The site on this DUF4097 domain-containing protein from Oceanobacillus iheyensis asks a binder to do two things at once. Its exposed strands carry acidic side chains, Glu51 and Asp53, beside polar ones such as Gln31, Gln55 and Asn70. Between them lie small greasy or mixed spots, Val72, Leu79 and the long chain of Lys81, and at one edge sits a loop running through Asn75, Gly76 and Glu77. A good partner has to answer the negative charge and satisfy the polar groups, yet still bury enough nonpolar surface to hold on.

The target sequence: MTFDDVVGNITGKTKAGQITFANDHIDQSIQLETGHGKIVLETEQNPANAEFDVQTGSGKIDILGQYTGNTVIGNGENLIKLKTGAGSITIY

The starting binder, a nanobody: QVQLVESGGGLVQAGGSLRLSCAASGFTISNSYSHWYRQAPGKEREWVAAILDSGGSTHYADSVKGRFTISRDNAKNTVYLQMNSLKPEDTAVYYCNVRRILSDGDLADYWGQGTQVTVSS

The two are predicted to dock like this:
């Protein structure tokens, strides 16, 4: 499942497979879940105002090379909720 | 019918403590994202603390780390901000904010009316 340059709030759920979201900026709320697979958010600019709620059953969490778990950046205006049962979660 | 009501503000001397409460009605704050913001006169509203849905992890602005503690009591449907070692710079109106993911995936964003905290030197 892939979201490329999609505007507006995003929700997506799969049973299995990788979920990829790519955009120049993350200025929106994002809710992505997969049962098995990794979730990858690609952005050219780091989010200025985001609240990260990220969970994996087994895998690594890497947010912007700086955080390994939940964090709030700026005013936390945009909720970014990512969940996988098994797999990594990476925002870069 | 949804309402957030803050209480516990007041006047306190520097070094003192206050406990703010935010009572929610019309919805259940479990499985929500609860925040405290504050706004001093002539300044922009700033984020202070958050307690997240997932596992209830807590996060703080650097200016309050080690002094403030956010907590949630699901049985009382209430979010708290324990403020210790208060400074005059903490003087502001404090606002409770709750974000909730609705059954259709939309985000609901609720704000209280605010409670004044004044810290004298």
């Amino acid at each position: 499942m892939t979201f490329d340059d999609v505007v507006g709030n995003i929700t997506g759920k799969t049973k299995a497979g990788q979920i990829t979201f790519a955009n120049d900026h993350i200025d929106q709320s994002i809710q992505l879940e997969t049962g098995h697979g990794k979730i990858v958010l690609e952005t050219e600019q780091n989010p200025a105002n985001a609240e990260f709620d990220v969970q994996t059953g087994s895998g690594k969490i890497d947010i912007l090379g700086q955080y390994t778990g939940n964090t709030v950046i700026g005013n936390g205006e945009n909720l970014i909720k990512l969940k996988t049962g098994a797999g990594s979660i990476t925002i870069y | 019918q949804v309402q957030l009501v803050e209480s516990g503000g007041g006047l306190v001397q520097a070094g003192g403590s206050l406990r703010l409460s935010c009572a929610a009605s019309g919805f259940t704050i479990s499985n929500s994202y609860s925040h405290w913001y504050r706004q001093a006169p002539g300044k922009e509203r700033e984020w202070v603390a958050a307690i997240l849905d997932s596992g209830g992890s807590t996060h703080y602005a650097d200016s309050v780390k080690g002094r403030f503690t956010i907590s949630r009591d699901n049985a009382k449907n209430t979010v708290y901000l324990q403020m210790n070692s208060l400074k005059p710079e903490d003087t502001a109106v404090y606002y409770c904010n709750v974000r909730r993911i609705l059954s259709d995936g939309d985000l609901a964003d609720y704000w209280g009316q605010g409670t004044q905290v004044t810290v004298s030197s």

Residues are numbered sequentially along each chain as shown, not by an antibody scheme. Every structure and every ranking below was computed; the effects on binding are plausible, but nobody has measured them.

In the starting model, CDR1 supplied Tyr33 and His35, CDR2 supplied Leu52, Asp53, Ser54, Ser57 and His59, and CDR3 supplied Arg99, Ile101, Gly105 and Leu107. The framework residues Tyr37 and Trp47 met the target's loop at Asn75.

The first mutant was His35Tyr/Arg99Leu, pairing a CDR1 replacement with one in CDR3. It ranked far lower than the starting design, which remained the running best. His35 had hydrogen-bonded to the target's Glu51, and Arg99 had formed a salt bridge with that same residue while also bonding to the backbone of Gly76. The mutant's pose could not be modelled reliably, so its new contacts are unknown. Leucine cannot pair with an acid, which probably hurt, though the two replacements were not separated.

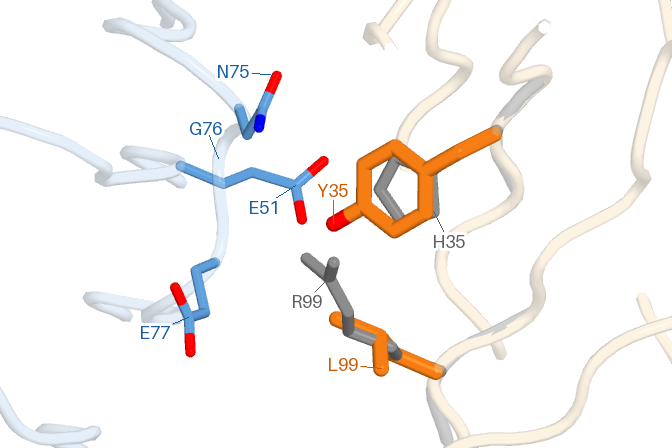
His35Tyr and Arg99Leu near target residues Glu51, Asn75, Gly76 and Glu77, with the old side chains in gray, the new ones in orange and the target in blue. In every panel, a dashed line is a polar contact in that particular model; the text counts only contacts that most of the models share.

Next came Ser54Asn/Arg99Gln/Ile101Thr, touching CDR2 once and CDR3 twice. Predicted affinity decreased sharply, and the running best stood. Ser54 had hydrogen-bonded to the target's Asp53 and Gln55, while Ile101 had rested on Gln31 and Leu79. No trustworthy placement emerged for the mutant. Glutamine is polar but uncharged, so the salt bridge to Glu51 could not survive as such; that loss is a likely contributor to the drop.

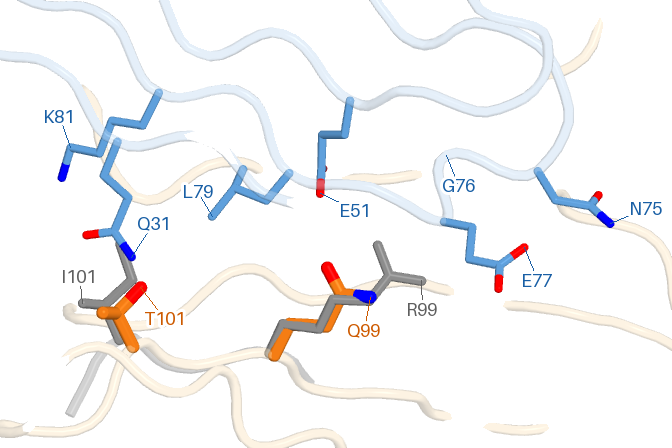
Arg99Gln and Ile101Thr, shown in the earlier design's pose, near target residues Gln31, Glu51, Glu77, Leu79 and Lys81.

The mutant Leu52Trp/His59Thr/Gly105Tyr put a large aromatic ring into CDR2, a small polar residue a little further along, and a tyrosine into CDR3. It was expected to be a much weaker binder than the running best, which was kept. Leu52 had nestled among the target's Glu51, Asp53 and Asn70; His59 had covered Asn70 and Val72; Gly105 had made a backbone hydrogen bond to Gln31. With the new pose uncertain, the best guess is that the added bulk did not fit where leucine and glycine had.

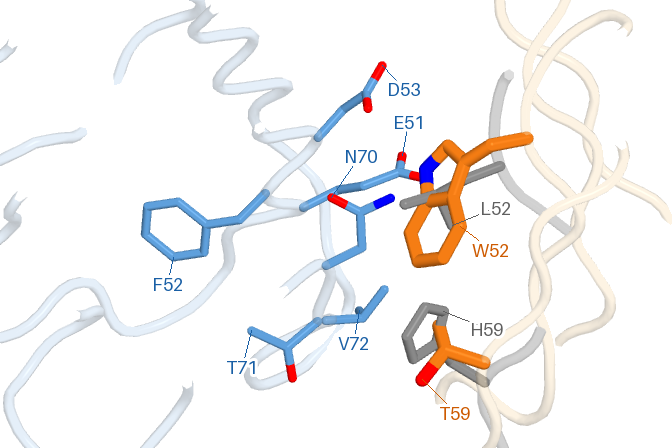
Leu52Trp and His59Thr beside target residues Glu51, Asp53, Asn70 and Val72.

His35Tyr returned, this time with Leu107Thr in CDR3. This mutant also ranked far lower, leaving the running best unchanged. Leu107 had lain against the target's Leu79, a simple greasy contact, and His35 had held Glu51. The model gave no dependable view of either new side chain. Threonine is smaller and more polar than leucine, so it probably covered Leu79 less well, but the share owed to each replacement is unknown.

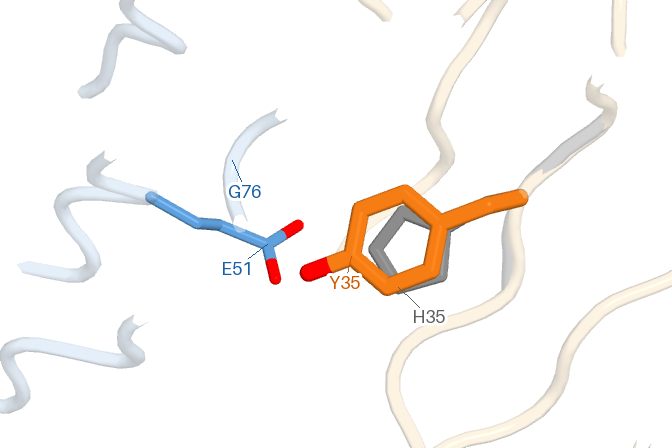
His35Tyr, shown in the earlier design's pose, near target residues Glu51 and Gly76.

In Ser54Ile/Arg99Tyr, a small polar residue of CDR2 became a greasy one, and the CDR3 arginine became an aromatic. The mutant was predicted to bind far worse than the running best, so neither change was carried forward. Ser54 had bonded to the target's Asp53 and Gln55, and isoleucine's side chain cannot hydrogen-bond at all. Losing polar partners at both positions plausibly explains the fall, although the new arrangement itself was not resolved.

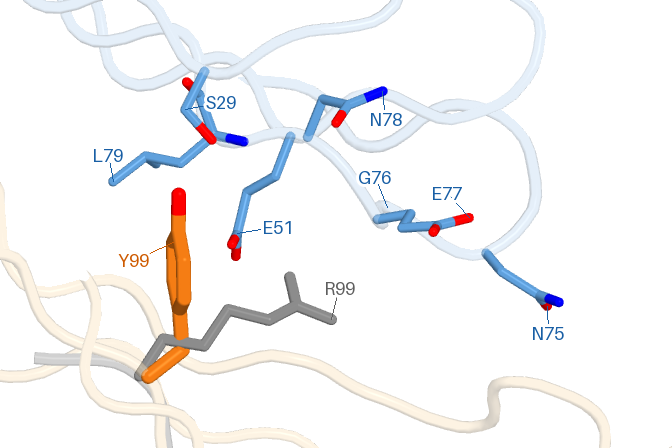
Arg99Tyr, shown in the earlier design's pose, near target residues Glu51, Gly76, Glu77 and Leu79.

Arg99Tyr was then tried alongside Tyr33Ala in CDR1 and Ser57Gly in CDR2. Predicted affinity again fell a long way, and the running best held. Tyr33 had touched the target's Glu51, Asp53 and Leu79 and hydrogen-bonded to Asp53, and Ser57 had bonded to Asn70. The mutant's pose was too uncertain to read. Alanine and glycine offer almost no side chain, so an emptier interface is the natural inference.

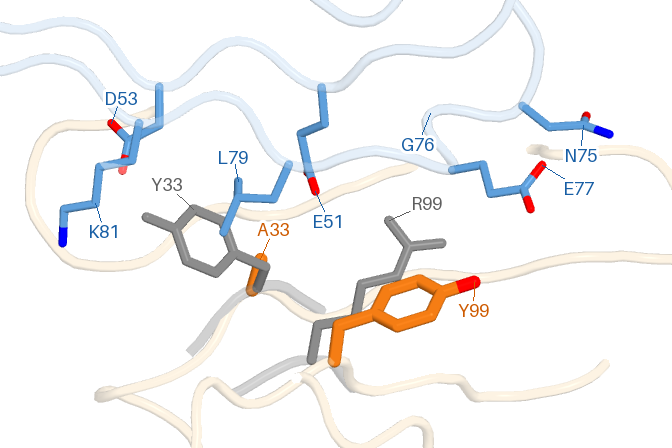
Arg99Tyr and Tyr33Ala, shown in the earlier design's pose, near target residues Glu51, Asp53, Glu77 and Leu79.

Tyr33Arg/Arg99Lys/Ile101Pro added a positive charge in CDR1, kept one at position 99 and placed a rigid proline in CDR3. The result ranked far below the running best, which stayed in place. On charge alone, arginine and lysine should suit the target's acidic Glu51 and Asp53, so charge does not explain this outcome. Proline may have disturbed the shape of CDR3, but the mutant had no reliable pose, and three replacements together leave the cause open.

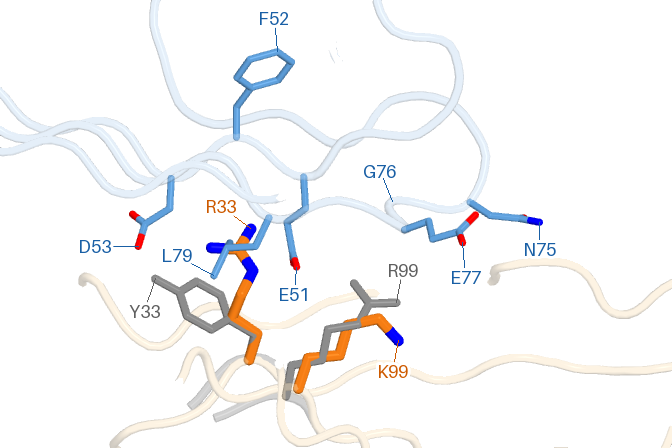
Tyr33Arg and Arg99Lys, shown in the earlier design's pose, near target residues Glu51, Asp53, Glu77 and Leu79.

Another pair, Leu52Tyr/Leu107Lys, exchanged two leucines for an aromatic and a charged residue. It ranked lower than the running best, and the starting design was still the one to beat. Leu52 had sat against the target's Glu51, Asp53 and Asn70, and Leu107 against Leu79. How the new side chains met the target could not be told with confidence. A lysine facing Leu79 would bring charge to a nonpolar contact, a probable but unproven handicap.

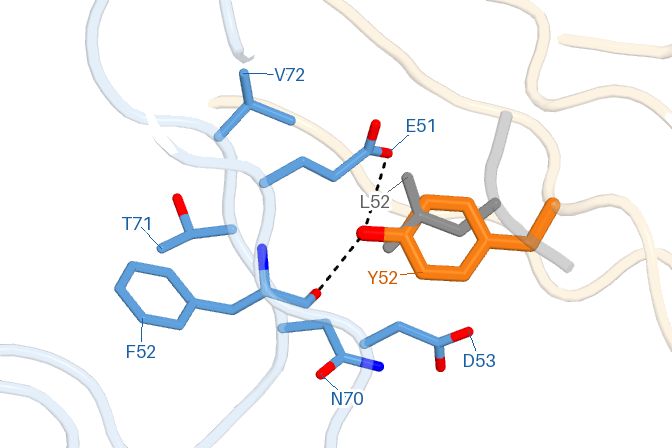
Leu52Tyr beside target residues Glu51, Asp53, Asn70 and Val72.

Ala50Gly/Ser54Thr made two small changes in CDR2. The mutant was expected to be a weaker binder, so the running best was retained. Ala50 had only grazed the target's Glu51 and Val72, whereas Ser54 had hydrogen-bonded to Asp53 and Gln55. In the new model neither position kept a lasting contact with the target. Threonine can still hydrogen-bond, so polarity does not account for the loss, and the contacts do not say which replacement caused it.

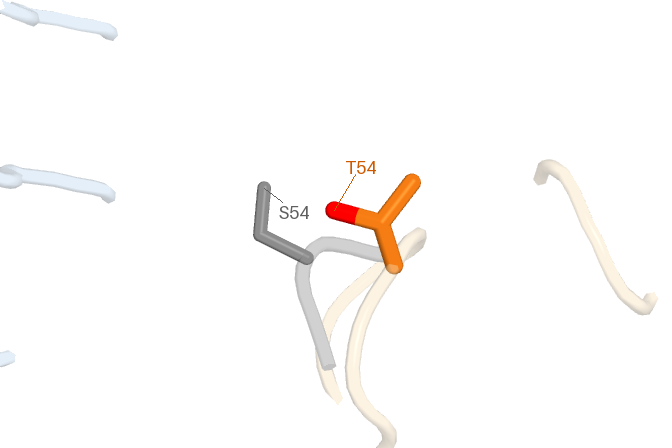
Ser54Thr, with the old binder laid onto the new pose; no target residue lies close enough to be drawn.

Leu52Ile/Asp53Leu/Ile101Leu reshuffled nonpolar residues in CDR2 and CDR3 and removed an acid from the binder. It ranked higher and became the running best, with all three replacements carried forward. Ile52 kept leucine's contacts with the target's Glu51, Asp53 and Asn70. The binder's Asp53 had formed a salt bridge with Lys81 but had also sat near the target's own Asp53; Leu53 gave up both and made only slight contact. Leu101 still covered Gln31 and now reached Lys81 instead of Leu79, while the backbone of Ser54 gained a hydrogen bond to Asn70. Relief from the clash of like charges may have helped, but the three effects cannot be divided.

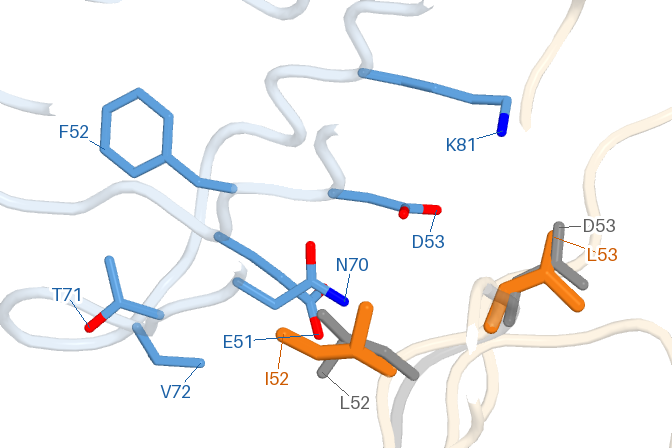
Leu52Ile and Asp53Leu beside target residues Glu51, Asp53, Asn70 and Lys81.

On that new background, His35Leu/Ser54Glu was tried. Predicted affinity decreased greatly, and the running best was unchanged. His35 had still been bonded to the target's Glu51, and Ser54 to Asp53, Gln55 and Asn70. The mutant yielded no pose worth trusting. Glutamate would bring a negative charge toward the target's Asp53, and that repulsion is a reasonable suspect, alongside the lost polarity at position 35.

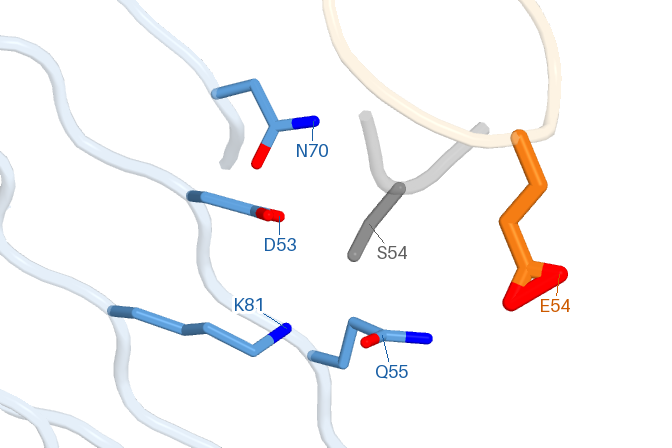
Ser54Glu, shown in the earlier design's pose, near target residues Asp53, Gln55, Asn70 and Lys81.

Ser34Pro/Asp106Ser changed one residue in CDR1 and one in CDR3, neither of which had touched the target consistently. The mutant was predicted to bind better than the running best and replaced it, so both changes were kept. Neither Pro34 nor Ser106 gained a steady contact. The contacts therefore do not explain the improvement; proline might stiffen the CDR1 loop, but that is only a possibility.

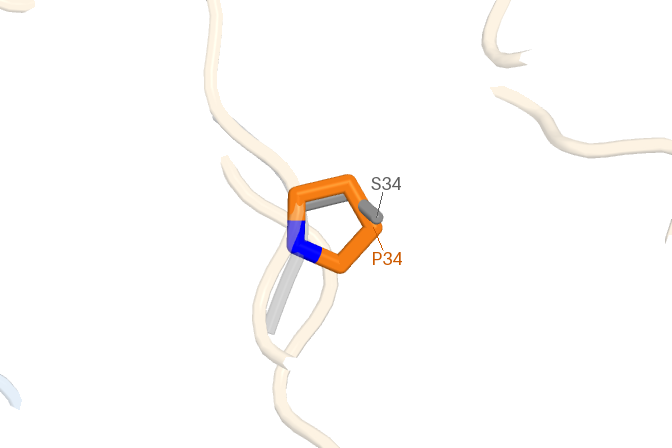
Ser34Pro, with no target residue close enough to be drawn.

Ile52Thr/Leu101Arg then altered two of the nonpolar positions. It ranked far lower, and the running best stayed as it was. Ile52 had been in contact with the target's Glu51, Asp53, Asn70 and Thr71, and Leu101 with Gln31 and Lys81. The replacements' own contacts could not be established. Arginine beside Lys81 would set two positive charges near each other, a plausible penalty, while threonine offers less nonpolar surface than isoleucine.

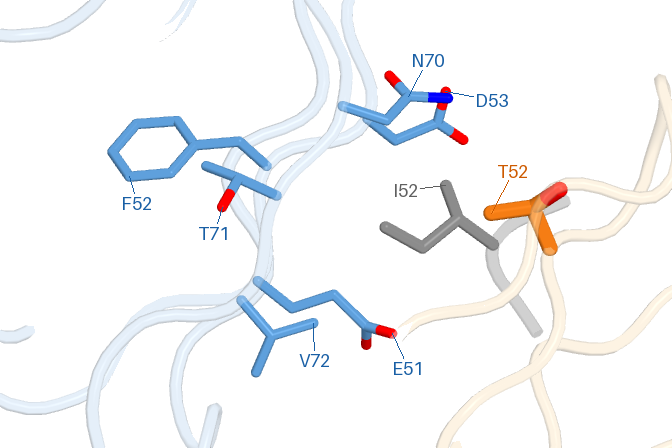
Ile52Thr, shown in the earlier design's pose, near target residues Glu51, Asp53, Asn70 and Thr71.

Arg100Glu/Leu102Gly changed two CDR3 neighbors of contact residues, though neither had a steady contact itself. This mutant ranked higher and became the running best, carrying both replacements forward. Glu100 and Gly102 also stayed clear of the target, and elsewhere Ser57 even lost its hydrogen bond to Asn70. Nothing in the contacts accounts for the gain. An effect on the loop's own shape is conceivable but was not shown.

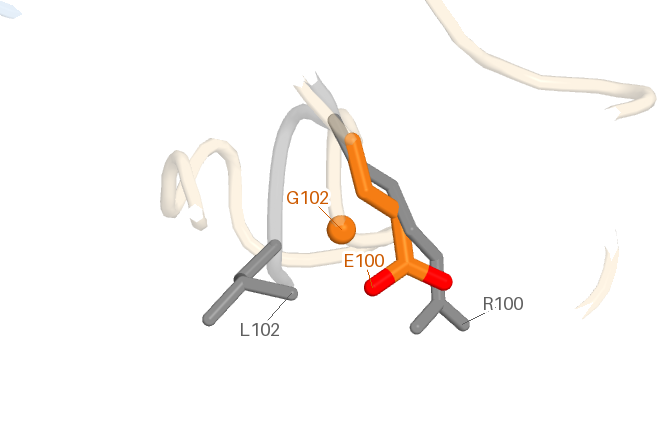
Arg100Glu and Leu102Gly, with no target residue close enough to be drawn.

Ser54Gly/Gly56Asp/Asp109Ser followed, with two replacements in CDR2 and one in CDR3. It ranked about level with the running best, so nothing was carried forward. Gly54 kept the backbone hydrogen bonds to the target's Asp53 and Asn70 but lost the serine side chain's bonds to Asp53 and Gln55. Positions 56 and 109 made no steady contact before or after. Ser57 regained its bond to Asn70 and Ile52 touched Thr71 again, while Arg45 and Trp47 lost backbone bonds to Asn75. These gains and losses may roughly have canceled.

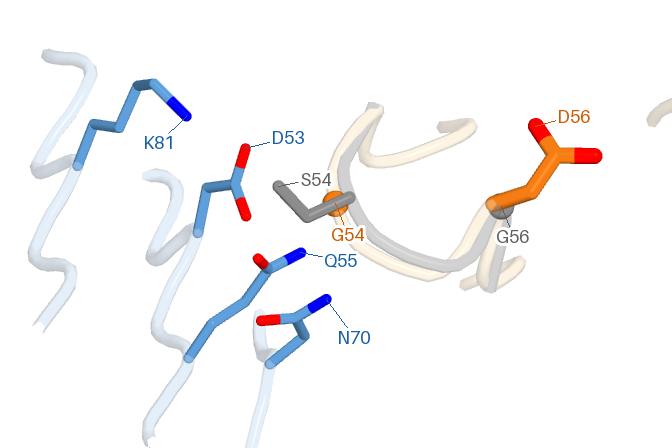
Ser54Gly and Gly56Asp near target residues Asp53, Gln55, Asn70 and Lys81.

Ser54Gly appeared again, now with Ser30Ile in CDR1. Predicted affinity was essentially unchanged, and the running best was kept. Once more Gly54 held its backbone bonds to the target's Asp53 and Asn70 without the side-chain ones, and Ser57 bonded to Asn70. Ile30, like Ser30, had no steady contact. The backbone bonds may matter more here than the serine side chain.

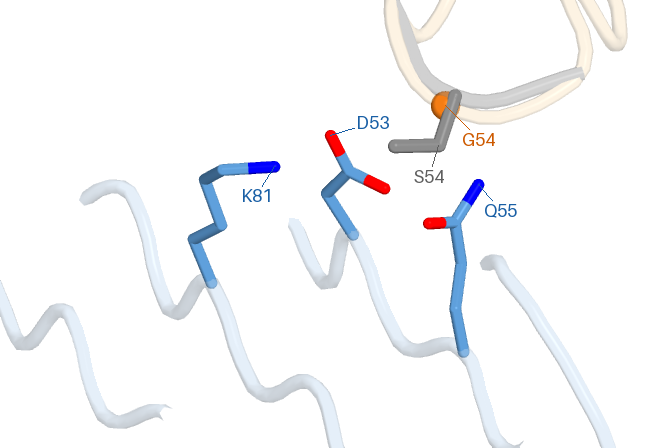
Ser54Gly near target residues Asp53, Gln55 and Lys81.

Ala50Ile/Ser54Tyr enlarged two CDR2 side chains. The mutant was expected to be a far weaker binder than the running best, which therefore stood. Ala50 had made only light contact with the target's Glu51 and Val72, and Ser54 had kept its bonds to Asp53, Gln55 and Asn70. The new pose was not dependable. Crowding is the likeliest explanation, since both replacements are much bulkier than what they displaced.

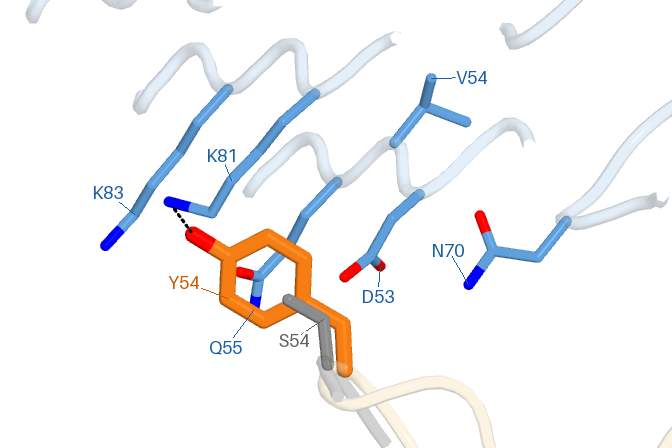
Ser54Tyr near target residues Asp53, Gln55, Asn70 and Lys81.

The overall best was thus the mutant that introduced Arg100Glu/Leu102Gly, which also carried Leu52Ile/Asp53Leu/Ile101Leu and Ser34Pro/Asp106Ser. It ranked far higher than the starting design, though its modelled interface deserves only moderate confidence.

The final sequence: QVQLVESGGGLVQAGGSLRLSCAASGFTISNSYPHWYRQAPGKEREWVAAIILSGGSTHYADSVKGRFTISRDNAKNTVYLQMNSLKPEDTAVYYCNVRELGSDGSLADYWGQGTQVTVSS

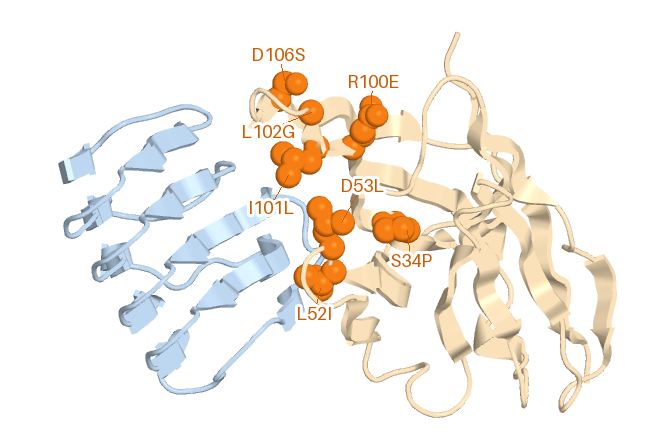
The whole final complex, with the target in pale blue, the binder in pale orange and the side chains that differ from the start as orange spheres.

What does this target want from a binder? The predictions favor keeping Arg99 and His35 opposite the target's Glu51: every mutant that changed either one ranked far lower, even with lysine at 99, though always with other replacements present. Tyr33, which bridges the acidic residues and Leu79, looks worth keeping for the same reason and with the same doubt. Position 52 seems to want a medium-sized aliphatic side chain, since leucine and isoleucine served while tryptophan, tyrosine and threonine came in mutants that fell. Position 101 likewise appears to suit leucine or isoleucine rather than threonine, proline or arginine, and leucine at 107 suits the target's Leu79 better on present evidence than threonine or lysine.

At position 54, small is safest: serine and glycine ranked about level, while mutants with larger or acidic residues there did worse. At position 53, a binder acid near the target's Asp53 was dispensable. His59 and Gly105 are best left alone until tested singly. Finally, some gains came with replacements that never touched the target, so residues behind the interface deserve attention too, even when the contacts cannot say why.